# Reading a nanobody interface on a restriction endonuclease, one swap at a time

The target is a restriction endonuclease, a DNA-cutting enzyme, from a Candidatus Fermentithermobacillaceae bacterium; the sequence may be one domain of it.

Target sequence: MPDIDMSWFWKGTWEAFVVMVKYMWWLFPLALLRPFCEWIFDQLQRERDLKLGLTDVDRMDGVRFEEWLANFFRVRGYRVKTTPRTGDYGVDLVLERDGQKTVVQAKRWKGSVGVSAIQEIYAGKTHYGAGAALVITNSRFTFEARRLAKSTGVILWDRNTLRAELQNDKKRSTAERAQPRPERNPGSIHPSSMRSLNGRVKR

The binder is a nanobody, a single antibody domain that reaches its target mainly through three loops, CDR1 to CDR3.

Starting nanobody sequence: EVQLVESGGGLVQAGGSLRLSCAASGSTDNIYSMGWYRQAPGKQRVVVASINNVGTKKYSNSVKGRFTISRDNAKNTVYLQMNSLKPEDTAVYYCWLLTEGLYLYWGQGTQVTVSS

The predicted pose of the binder on its target:
């Protein structure tokens, strides 16, 4: 039997493999280009969200979100009381400024906030004798929640509203530093509350 | 910016009546509530009355039954009808306005004096 050389078969297979690698090696970097570009885009978006503080909000648990909001309102000149997490009609914060009381429900949530949050804070508004009720989320509200809020007078802050209010606080702080602080018009009822709306007697 | 213009203050005898008004001008699409507070000489300010965007009214205990707050949403104007005035009601009355962004604005005040 003449030697049917299996090395010819392996040699041909190897040469085809080498040619394939020789011409296809540059496709390897191209295949990584899309996930690399996506990774870069995500990093840039993360930096933008960090400047606004929203990434920190998204990573918080509910207790830290309430504390963050408490500080947010304190710099706007509110006296803020936190409530126990249980049994308080959905009220997480009680805000007070110039004799005005506002009850707040804080929802750090990945999904939409539903009508039950509006029902809870409305009952809490009555229980605390508050003049206003507010539900704040880092997410969004359902259509039904928005409808109920409109009919009950409950104020809603979704993620976009929260972002806008963070930007507004930056602008107000810069403007206030650029101008002399006026004397408080209503006297001394809330001296500790003047810093963020501070010295801006509205007009 | 929101500007508040108060009117209607003055001198009145005990048992008399006054009507205060306060008109809001400027950016008014996000007004949540309006109302009145007062500060008597040598005393701390107190909230007198408020009315929100759905018509809910609140009064301090000292003025319930005597004062009536109302709001004209078309004119962005709040009114305080003060009846059965007492010398204890003598104060500077300030209009205030709360936005849905929780910004609070108030005016320059109007003097109300109730003589015996």
């Amino acid at each position: 039997m003449p030697d049917i050389d299996m090395s010819w078969f392996w040699k041909g297979t190897w040469e085809a493999f080498v040619v394939m690698v020789k011409y296809m090696w540059w496709l390897f970097p191209l295949a990584l280009l899309r996930p690399f570009c996506e990774w870069i885009f995500d990093q840039l978006q993360r930096e933008r969200d960090l400047k606004l503080g929203l990434t920190d909000v998204d990573r918080m648990d509910g207790v830290r979100f309430e504390e963050w909001l408490a500080n947010f309102f304190r710099v706007r000149g509110y006296r803020v009381k936190t409530t126990p997490r249980t049994g308080d009609y959905g009220v997480d914060l009680v805000l007070e400024r110039d004799g005005q009381k506002t009850v707040v429900q804080a929802k750090r949530w990945k999904g939409s906030v539903g009508v039950s949050a509006i029902q809870e804070i409305y009952a809490g508004k009555t229980h605390y004798g508050a003049g206003a009720a507010l539900v704040i989320t880092n997410s969004r509200f359902t259509f039904e929640a928005r409808r109920l809020a409109k009919s009950t007078g409950v104020i809603l802050w979704d993620r976009n509203t929260l972002r806008a209010e963070l930007q507004n606080d930056k602008k107000r702080s810069t403007a206030e530093r650029a101008q002399p602080r006026p004397e408080r018009n209503p006297g001394s009822i809330h001296p500790s509350s003047m810093r963020s709306l501070n010295g801006r007697v509205k007009r | 910016e929101v500007q508040l213009v108060e009117s209607g203050g003055g001198l009145v005898q005990a048992g008399g009546s006054l009507r205060l008004s306060c008109a809001a001008s400027g950016s008014t699409d996000n007004i949540y509530s309006m109302g009145w507070y007062r500060q008597a000489p040598g005393k701390q300010r107190v909230v007198v009355a408020s009315i929100n965007n759905v018509g809910t009214k609140k009064y301090s205990n000292s003025v319930k039954g005597r004062f009536t707050i109302s709001r004209d949403n078309a004119k962005n104007t709040v009114y305080l009808q003060m009846n059965s005035l007492k010398p204890e009601d003598t104060a500077v009355y300030y209009c205030w306005l709360l936005t849905e962004g929780l910004y609070l604005y108030w005016g320059q005040g109007t003097q109300v004096t109730v003589s015996s």

Residues are numbered sequentially along each chain. Every structure and every verdict here comes from computed models of the interface; no affinity has been measured.

The target's site is mixed. Helices supply F73, R76, K125, K150, S151, T161 and E165; strands supply L95, R97, Q100, T102, A132, L134, I155 and W157; loops add Y78, D98, G129, A130, G131, G153 and S188. Oily and aromatic patches therefore sit among positive charges, with acidic D98 and E165 nearby.

In the starting model, the binder's CDR3 covers much of this surface. L102 rests against target F73 and Y78, Y103 hydrogen-bonds to E165, and W96 lies on Q100. From CDR1, Y32 reaches A132, G131, G153 and I155. At the edges, framework residues E1 and R45 form salt bridges with target K202 and D98. This design is the first template, and each variant is compared with the template of its moment.

## 1. Y32L with L102V

Y32 in CDR1 packs on target A132 and I155, and its side chain hydrogen-bonds to the backbone of G131 and G153. L102 in CDR3 packs on F73 and Y78. What happens if Y32 becomes leucine while L102 shrinks to valine?

The pair is predicted to weaken binding greatly, and the template stays. The model no longer places the binder with confidence, so there are no new contacts to read. Leucine cannot make tyrosine's hydrogen bonds and valine fills less space than leucine, but the two effects cannot be separated.

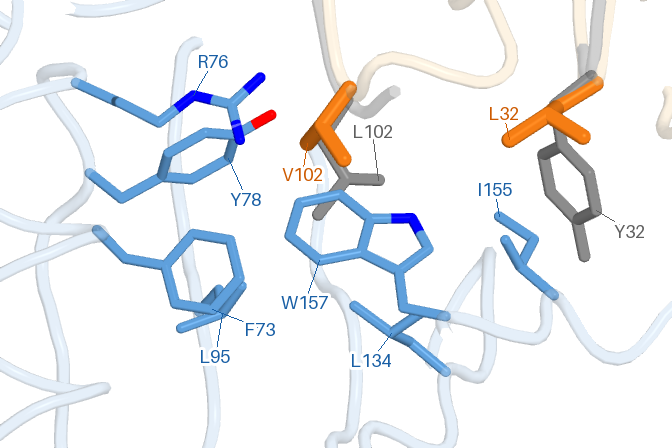
Y32L and L102V in orange over the old side chains in gray, laid onto the template's pose, with target residues including F73, Y78, I155 and W157 in blue. Throughout, dashed lines are the polar contacts of just the one model drawn; only those that persist from model to model count as bonds in the text.

## 2. Y32S with L102A

The same two binder positions change again, this time to small side chains: serine for the aromatic Y32, alanine for the oily L102. Can the site do without that bulk?

Binding is again predicted to weaken greatly, so nothing is carried forward. The variant has no trustworthy pose. Both swaps remove side-chain volume that faced the target, which probably contributes, though neither can be blamed alone.

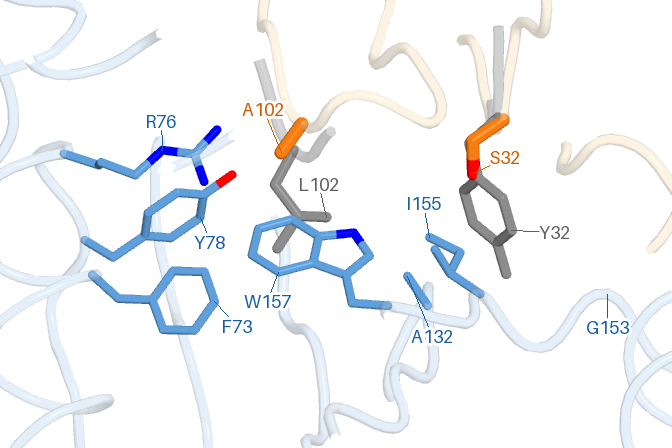
Y32S and L102A laid onto the template's pose, with target residues including F73, Y78, A132, G153 and I155.

## 3. L102R with Y105D

Now L102, still against F73 and Y78, becomes a long, positively charged arginine. Y105, near the end of CDR3 and only lightly in touch with target K202, becomes aspartate. Could new charges serve better than oily and aromatic groups?

The prediction is a large loss, and the template is unchanged. Again the model settles on no reliable placement. Arginine is a poor match for the oily surface that L102 covered, which may be part of the cause; the share owed to Y105D is unknown.

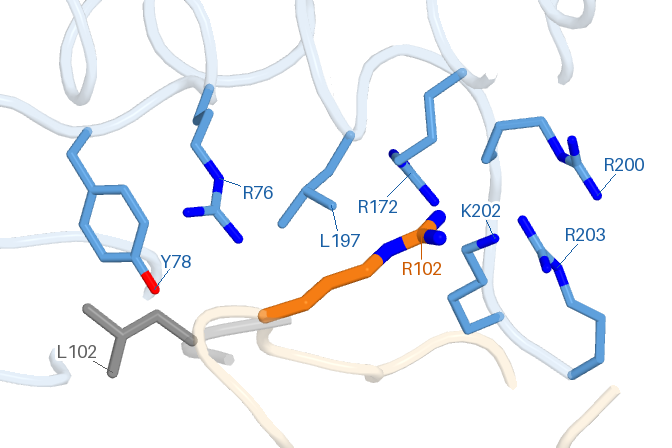
L102R laid onto the template's pose, with target residues including R76, Y78, R172 and K202.

## 4. V54F

V54 in CDR2 makes only light contact with target K150, S151, T152 and G153. Would a large aromatic ring there find more to hold?

This swap is predicted to weaken binding, plainly though not drastically, and V54 stays. The variant's pose is too uncertain to show where the ring goes. Phenylalanine may simply be too bulky here, but the contacts do not settle it.

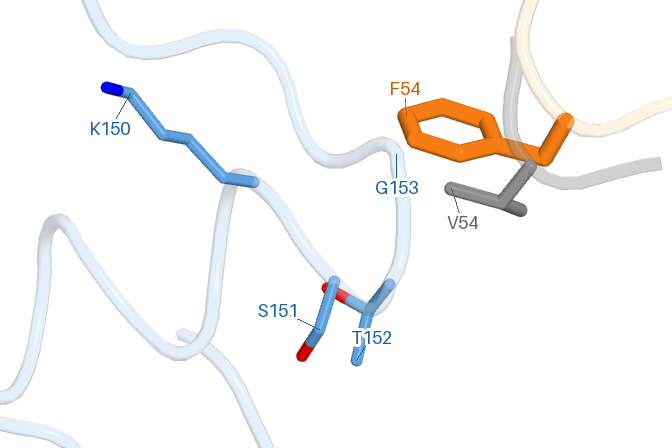
V54F, with target residues K150, S151, T152 and G153.

## 5. N52E with L102W

N52 in CDR2 lies at the edge of contact with target K125, so glutamate would bring a negative charge toward a positive one. Meanwhile L102, on F73 and Y78, becomes the much larger tryptophan. Does the pair gain from charge and size together?

It is predicted to weaken binding greatly, and the template holds. With no dependable pose, any attraction to K125 cannot be checked. Tryptophan is oily too, so its size is one plausible problem, but N52E came along with it.

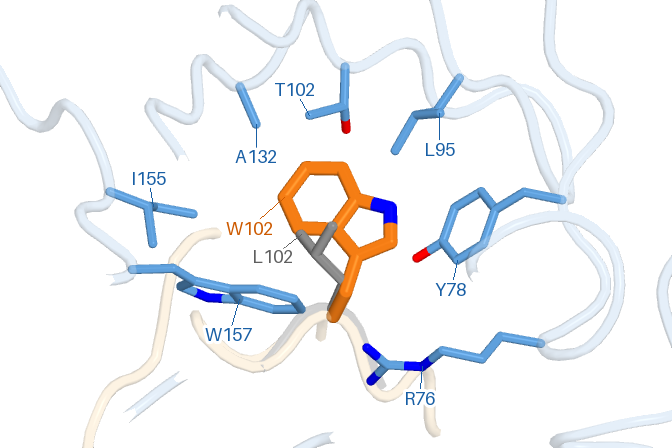
L102W laid onto the template's pose, with target residues including Y78, L95, T102, I155 and W157.

## 6. Y32V with L104V

Y32 keeps its contacts with A132, I155 and the G131 and G153 backbone, while L104 in CDR3 packs on target D98. What if both become valine?

Binding is predicted to weaken, and the template keeps both residues. The model offers no firm pose for the variant. Valine at 32 gives up tyrosine's ring and hydroxyl, a likely cost, yet L104V changed at the same time.

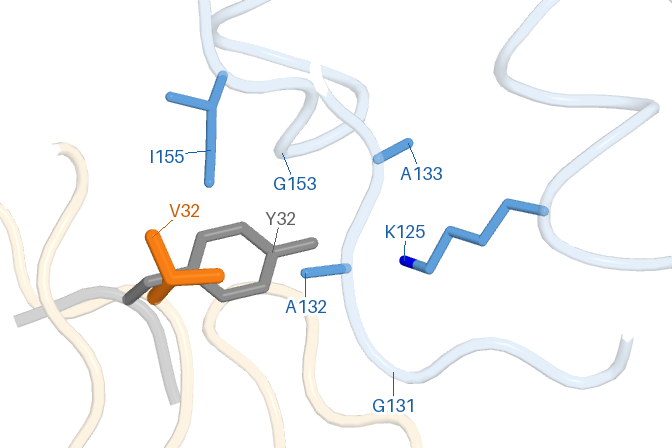
Y32V, with target residues including K125, G131, A132, G153 and I155.

## 7. G101L

G101 in CDR3 has no side chain; its backbone hydrogen-bonds to target R76. Leucine would add an oily group at the center of the loop. Is there room for it, and something to touch?

Here the swap is predicted to strengthen binding greatly, and G101L is carried forward. L101 packs on W157 and E165 as the whole pose shifts. Y32 and V54 both gain packing on G153, while Y32's bond to G131 and L102's packing on F73 are lost. The likely gain is oily contact with W157 where there had been no side chain at all.

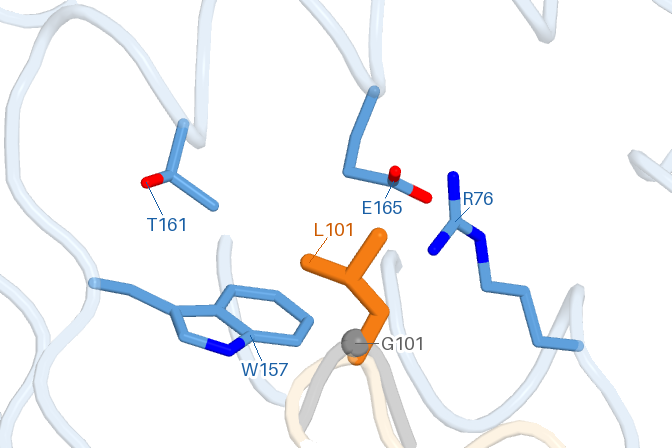
G101L, with target residues R76, W157, T161 and E165.

## 8. Y32T with W96T

The template now has L101. Its Y32 packs on A132, G153 and I155 and bonds to the G153 backbone, while W96 at the start of CDR3 packs on Q100. Can two small threonines replace two large aromatics?

The pair is predicted to weaken binding, so both aromatics stay. T32 keeps only I155, and T96 has no lasting contact. The pose shifts: E100 and L102 gain packing on I155 and W157, but L101 loses E165. Lost aromatic surface is the likely reason, without showing which swap matters more.

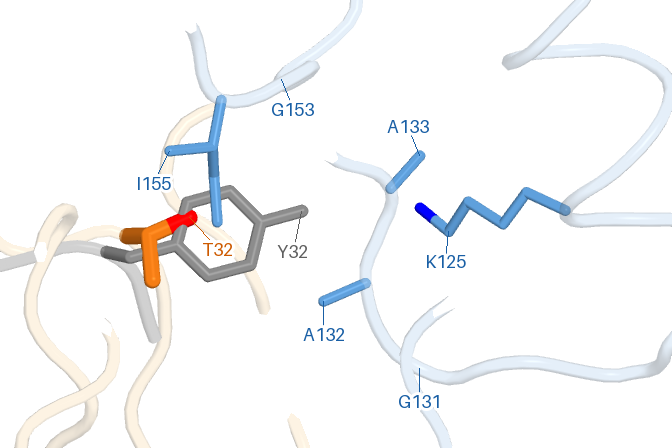
Y32T, with target residues including K125, A132, G153 and I155.

## 9. Y103W

Y103 in CDR3 hydrogen-bonds to target E165. Tryptophan is also aromatic, and larger. Does extra surface make up for a changed polar group?

Apparently not: the swap is predicted to weaken binding, and Y103 remains. W103 packs on R76 and R172 instead, and in the shifted pose L102 regains F73. Since this is a single swap, the lost hydrogen bond to E165 is a reasonable suspect.

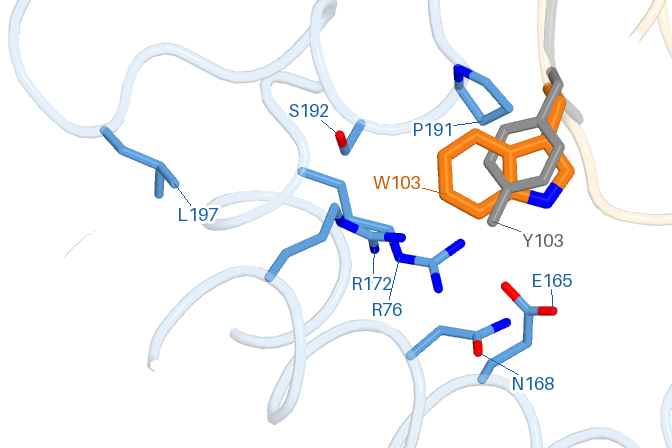
Y103W, with target residues including R76, E165, N168 and R172.

## 10. V54M with L104S

V54 packs on target T152 and G153, and L104 packs on D98. Methionine would be longer and more flexible at 54; serine would be small and polar at 104. Does this trade suit the site?

Together they are predicted to strengthen binding, and both are carried forward. M54 still packs on G153, and S104 hydrogen-bonds to R97. The pose shifts and Y32 loses its packing on G153. A polar partner for R97 may explain the gain, but the two swaps were not tested apart.

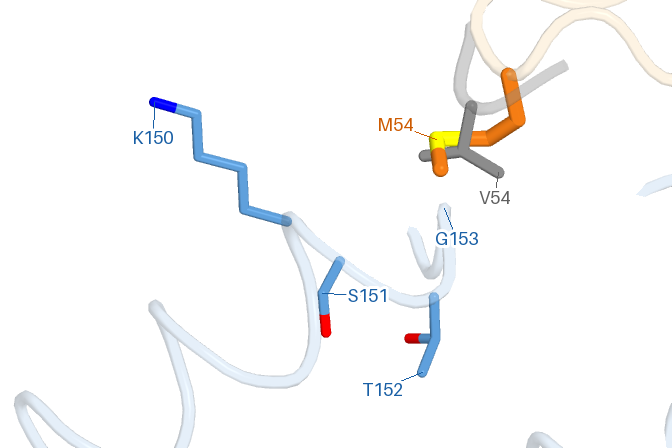
V54M, with target residues K150, S151, T152 and G153.

## 11. L102K

The template now carries M54, L101 and S104. L102 packs on F73 and Y78, and its backbone hydrogen-bonds to Y78 and R97. What does a lysine do here with no other change?

It is predicted to weaken binding greatly, and L102 stays. The model cannot place the variant with confidence. A charged side chain is poorly suited to the oily contacts leucine made, and this time no second swap shares the blame.

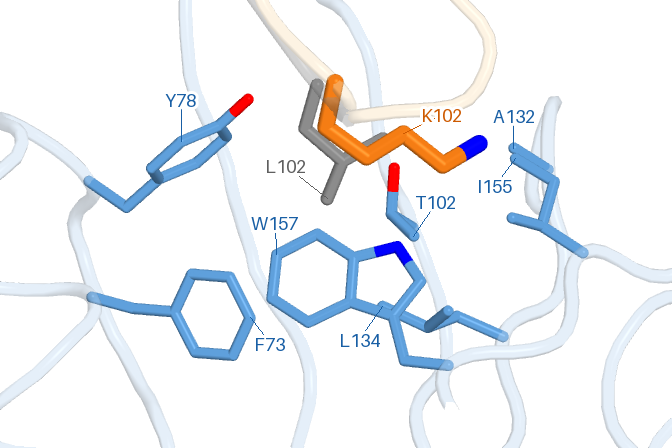
L102K laid onto the template's pose, with target residues including F73, Y78, L134 and W157.

## 12. S50A

S50 in CDR2 comes only marginally near target Q100. Does removing its hydroxyl matter?

Predicted binding is essentially unchanged, so the template keeps S50. A50 has no steady contact with the target. With so little touching beforehand, there was probably little to lose.

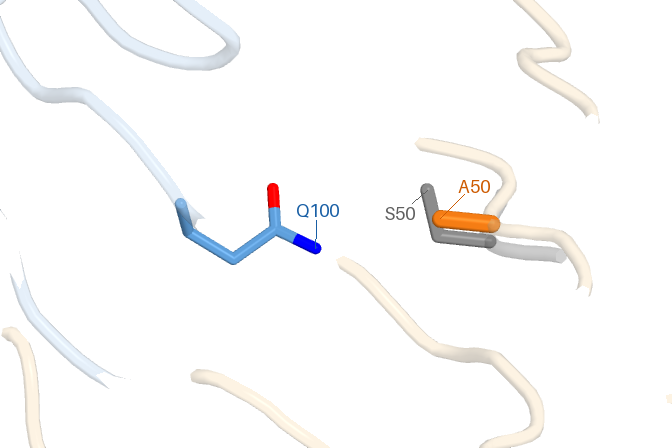
S50A, with target residue Q100.

## 13. Y32R

Y32 packs on A132 and I155 and bonds to the G153 backbone. Arginine is long enough to reach the same area, but it brings a positive charge. Is reach sufficient?

The swap is predicted to weaken binding greatly, and Y32 is kept. R32 does retain the bond to the G153 backbone and the packing on I155. However, it sits near K125, and repulsion between like charges is the probable cost.

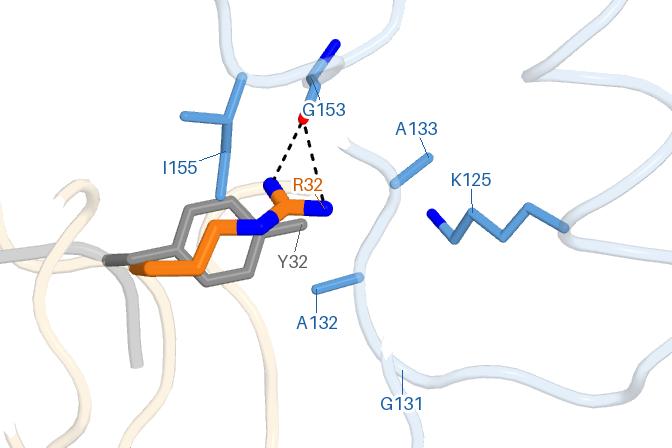
Y32R, with target residues including K125, A132, G153 and I155.

## 14. T56N with K58N

In CDR2, T56 has no steady contact, while K58 lightly touches target G129, A130 and G131. Do two asparagines improve this edge?

The pair is predicted to make no real difference, and the template stays as it was. N56 comes slightly within reach of K125, and N58 touches nothing steadily. The contacts were faint before and remain so.

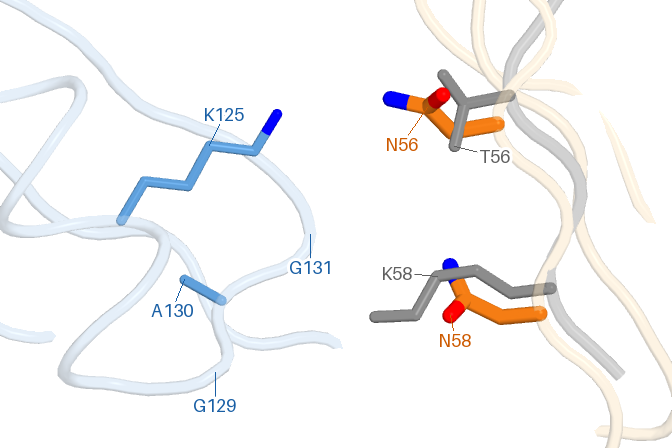
T56N and K58N, with target residues K125, G129, A130 and G131.

## 15. L102S with S104A

L102 rests on F73 and Y78; S104 hydrogen-bonds to R97. Serine would make the first small and polar, and alanine would take the hydroxyl from the second. How much depends on these two side chains?

A great deal, it seems: binding is predicted to weaken greatly, and neither swap is kept. No credible pose emerges. The variant gives up both oily bulk and a polar group, so the loss cannot be divided between them.

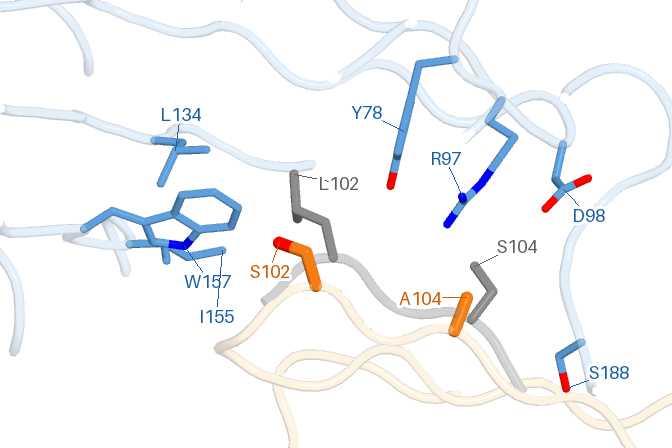
L102S and S104A laid onto the template's pose, with target residues including Y78, R97, D98 and W157.

## 16. K58N with S104L

K58 still only brushes G129, A130 and G131, while S104 bonds to R97. Leucine at 104 would bring back the starting residue. Is it welcome now that the surroundings have changed?

The pair is predicted to weaken binding greatly, and S104 stays. L104 packs on D98 and Q100, and the pose shifts so that L102 gains T102 and L134 but loses Y78. K58N was harmless alongside T56N, so S104L is the likelier culprit, perhaps through the lost bond to R97.

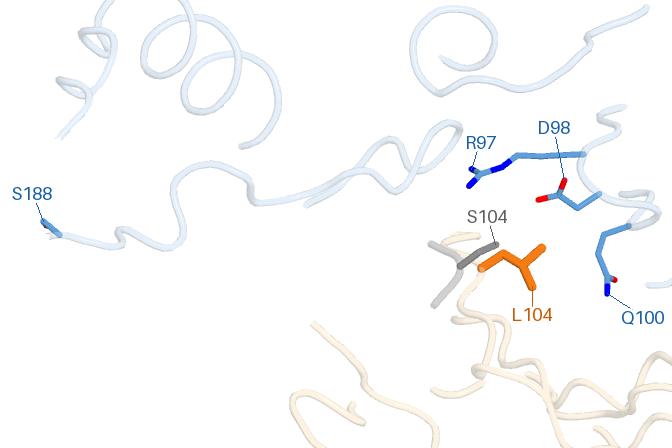
S104L, with target residues R97, D98, Q100 and S188.

## 17. Y32N

Y32 packs on A132 and I155 and bonds to the G153 backbone. Asparagine is smaller, polar and uncharged. Can it stand in?

Predicted binding stays about level, and the template keeps Y32. N32 holds only I155, while L102 gains packing on T102. Tyrosine's other contacts therefore look dispensable in this setting, and the lack of charge may be what spares N32 the penalty seen with arginine.

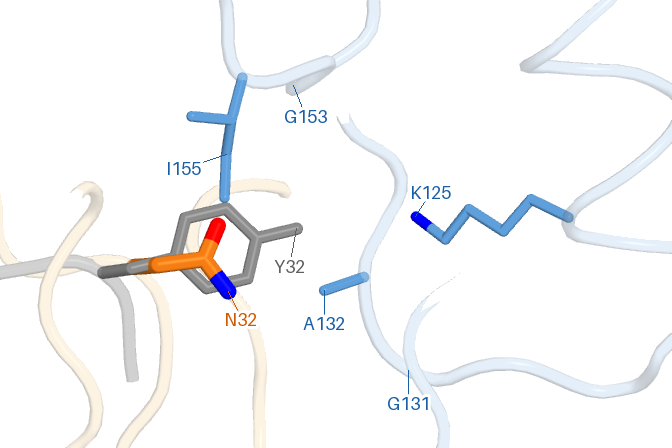
Y32N, with target residues including K125, G131, A132, G153 and I155.

## What this target wants from a binder

The best design overall is the template carrying V54M, G101L and L104S, predicted to bind far more strongly than the start.

Final nanobody sequence: EVQLVESGGGLVQAGGSLRLSCAASGSTDNIYSMGWYRQAPGKQRVVVASINNMGTKKYSNSVKGRFTISRDNAKNTVYLQMNSLKPEDTAVYYCWLLTELLYSYWGQGTQVTVSS

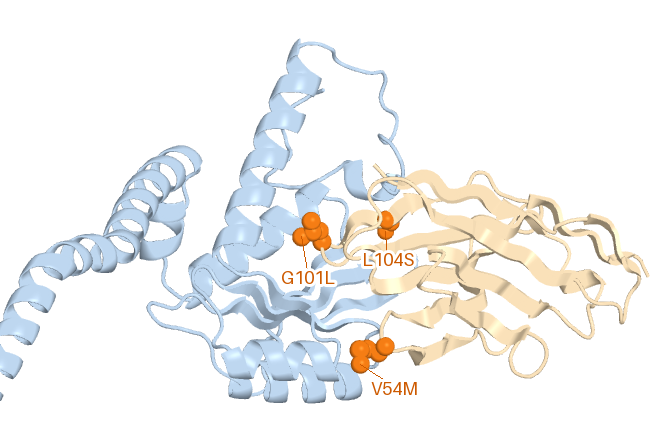
The whole final complex, with the target in pale blue, the binder in pale orange, and the side chains that differ from the start as orange spheres.

The predictions favor a CDR3 that combines oily and polar contacts. At 101, leucine is the clearest gain, packing on target W157 and E165. At 102, leucine should stay: every replacement tried was predicted to be much worse, and lysine failed on its own. The others came with second swaps, but together they suggest a medium-sized, oily side chain against F73 and Y78.

Position 103 favors tyrosine, which bonds to E165, over tryptophan. Position 104 appears to favor serine, which bonds to R97, though its gain arrived with V54M and its reversal with K58N. Methionine at 54 shares that doubt; phenylalanine there looked worse in the starting design.

Position 32 accepts tyrosine or asparagine, but not arginine near K125. Its other replacements lost ground only in pairs, so they prove little alone. W96 is worth keeping on Q100, with similar caution, since it was changed only alongside Y32. Positions 50, 56 and 58 look tolerant and offer little leverage.

Above all, avoid putting positive charge at 32 or 102, and avoid trimming the leucine at 102. Whether any of this holds in a real complex remains to be tested.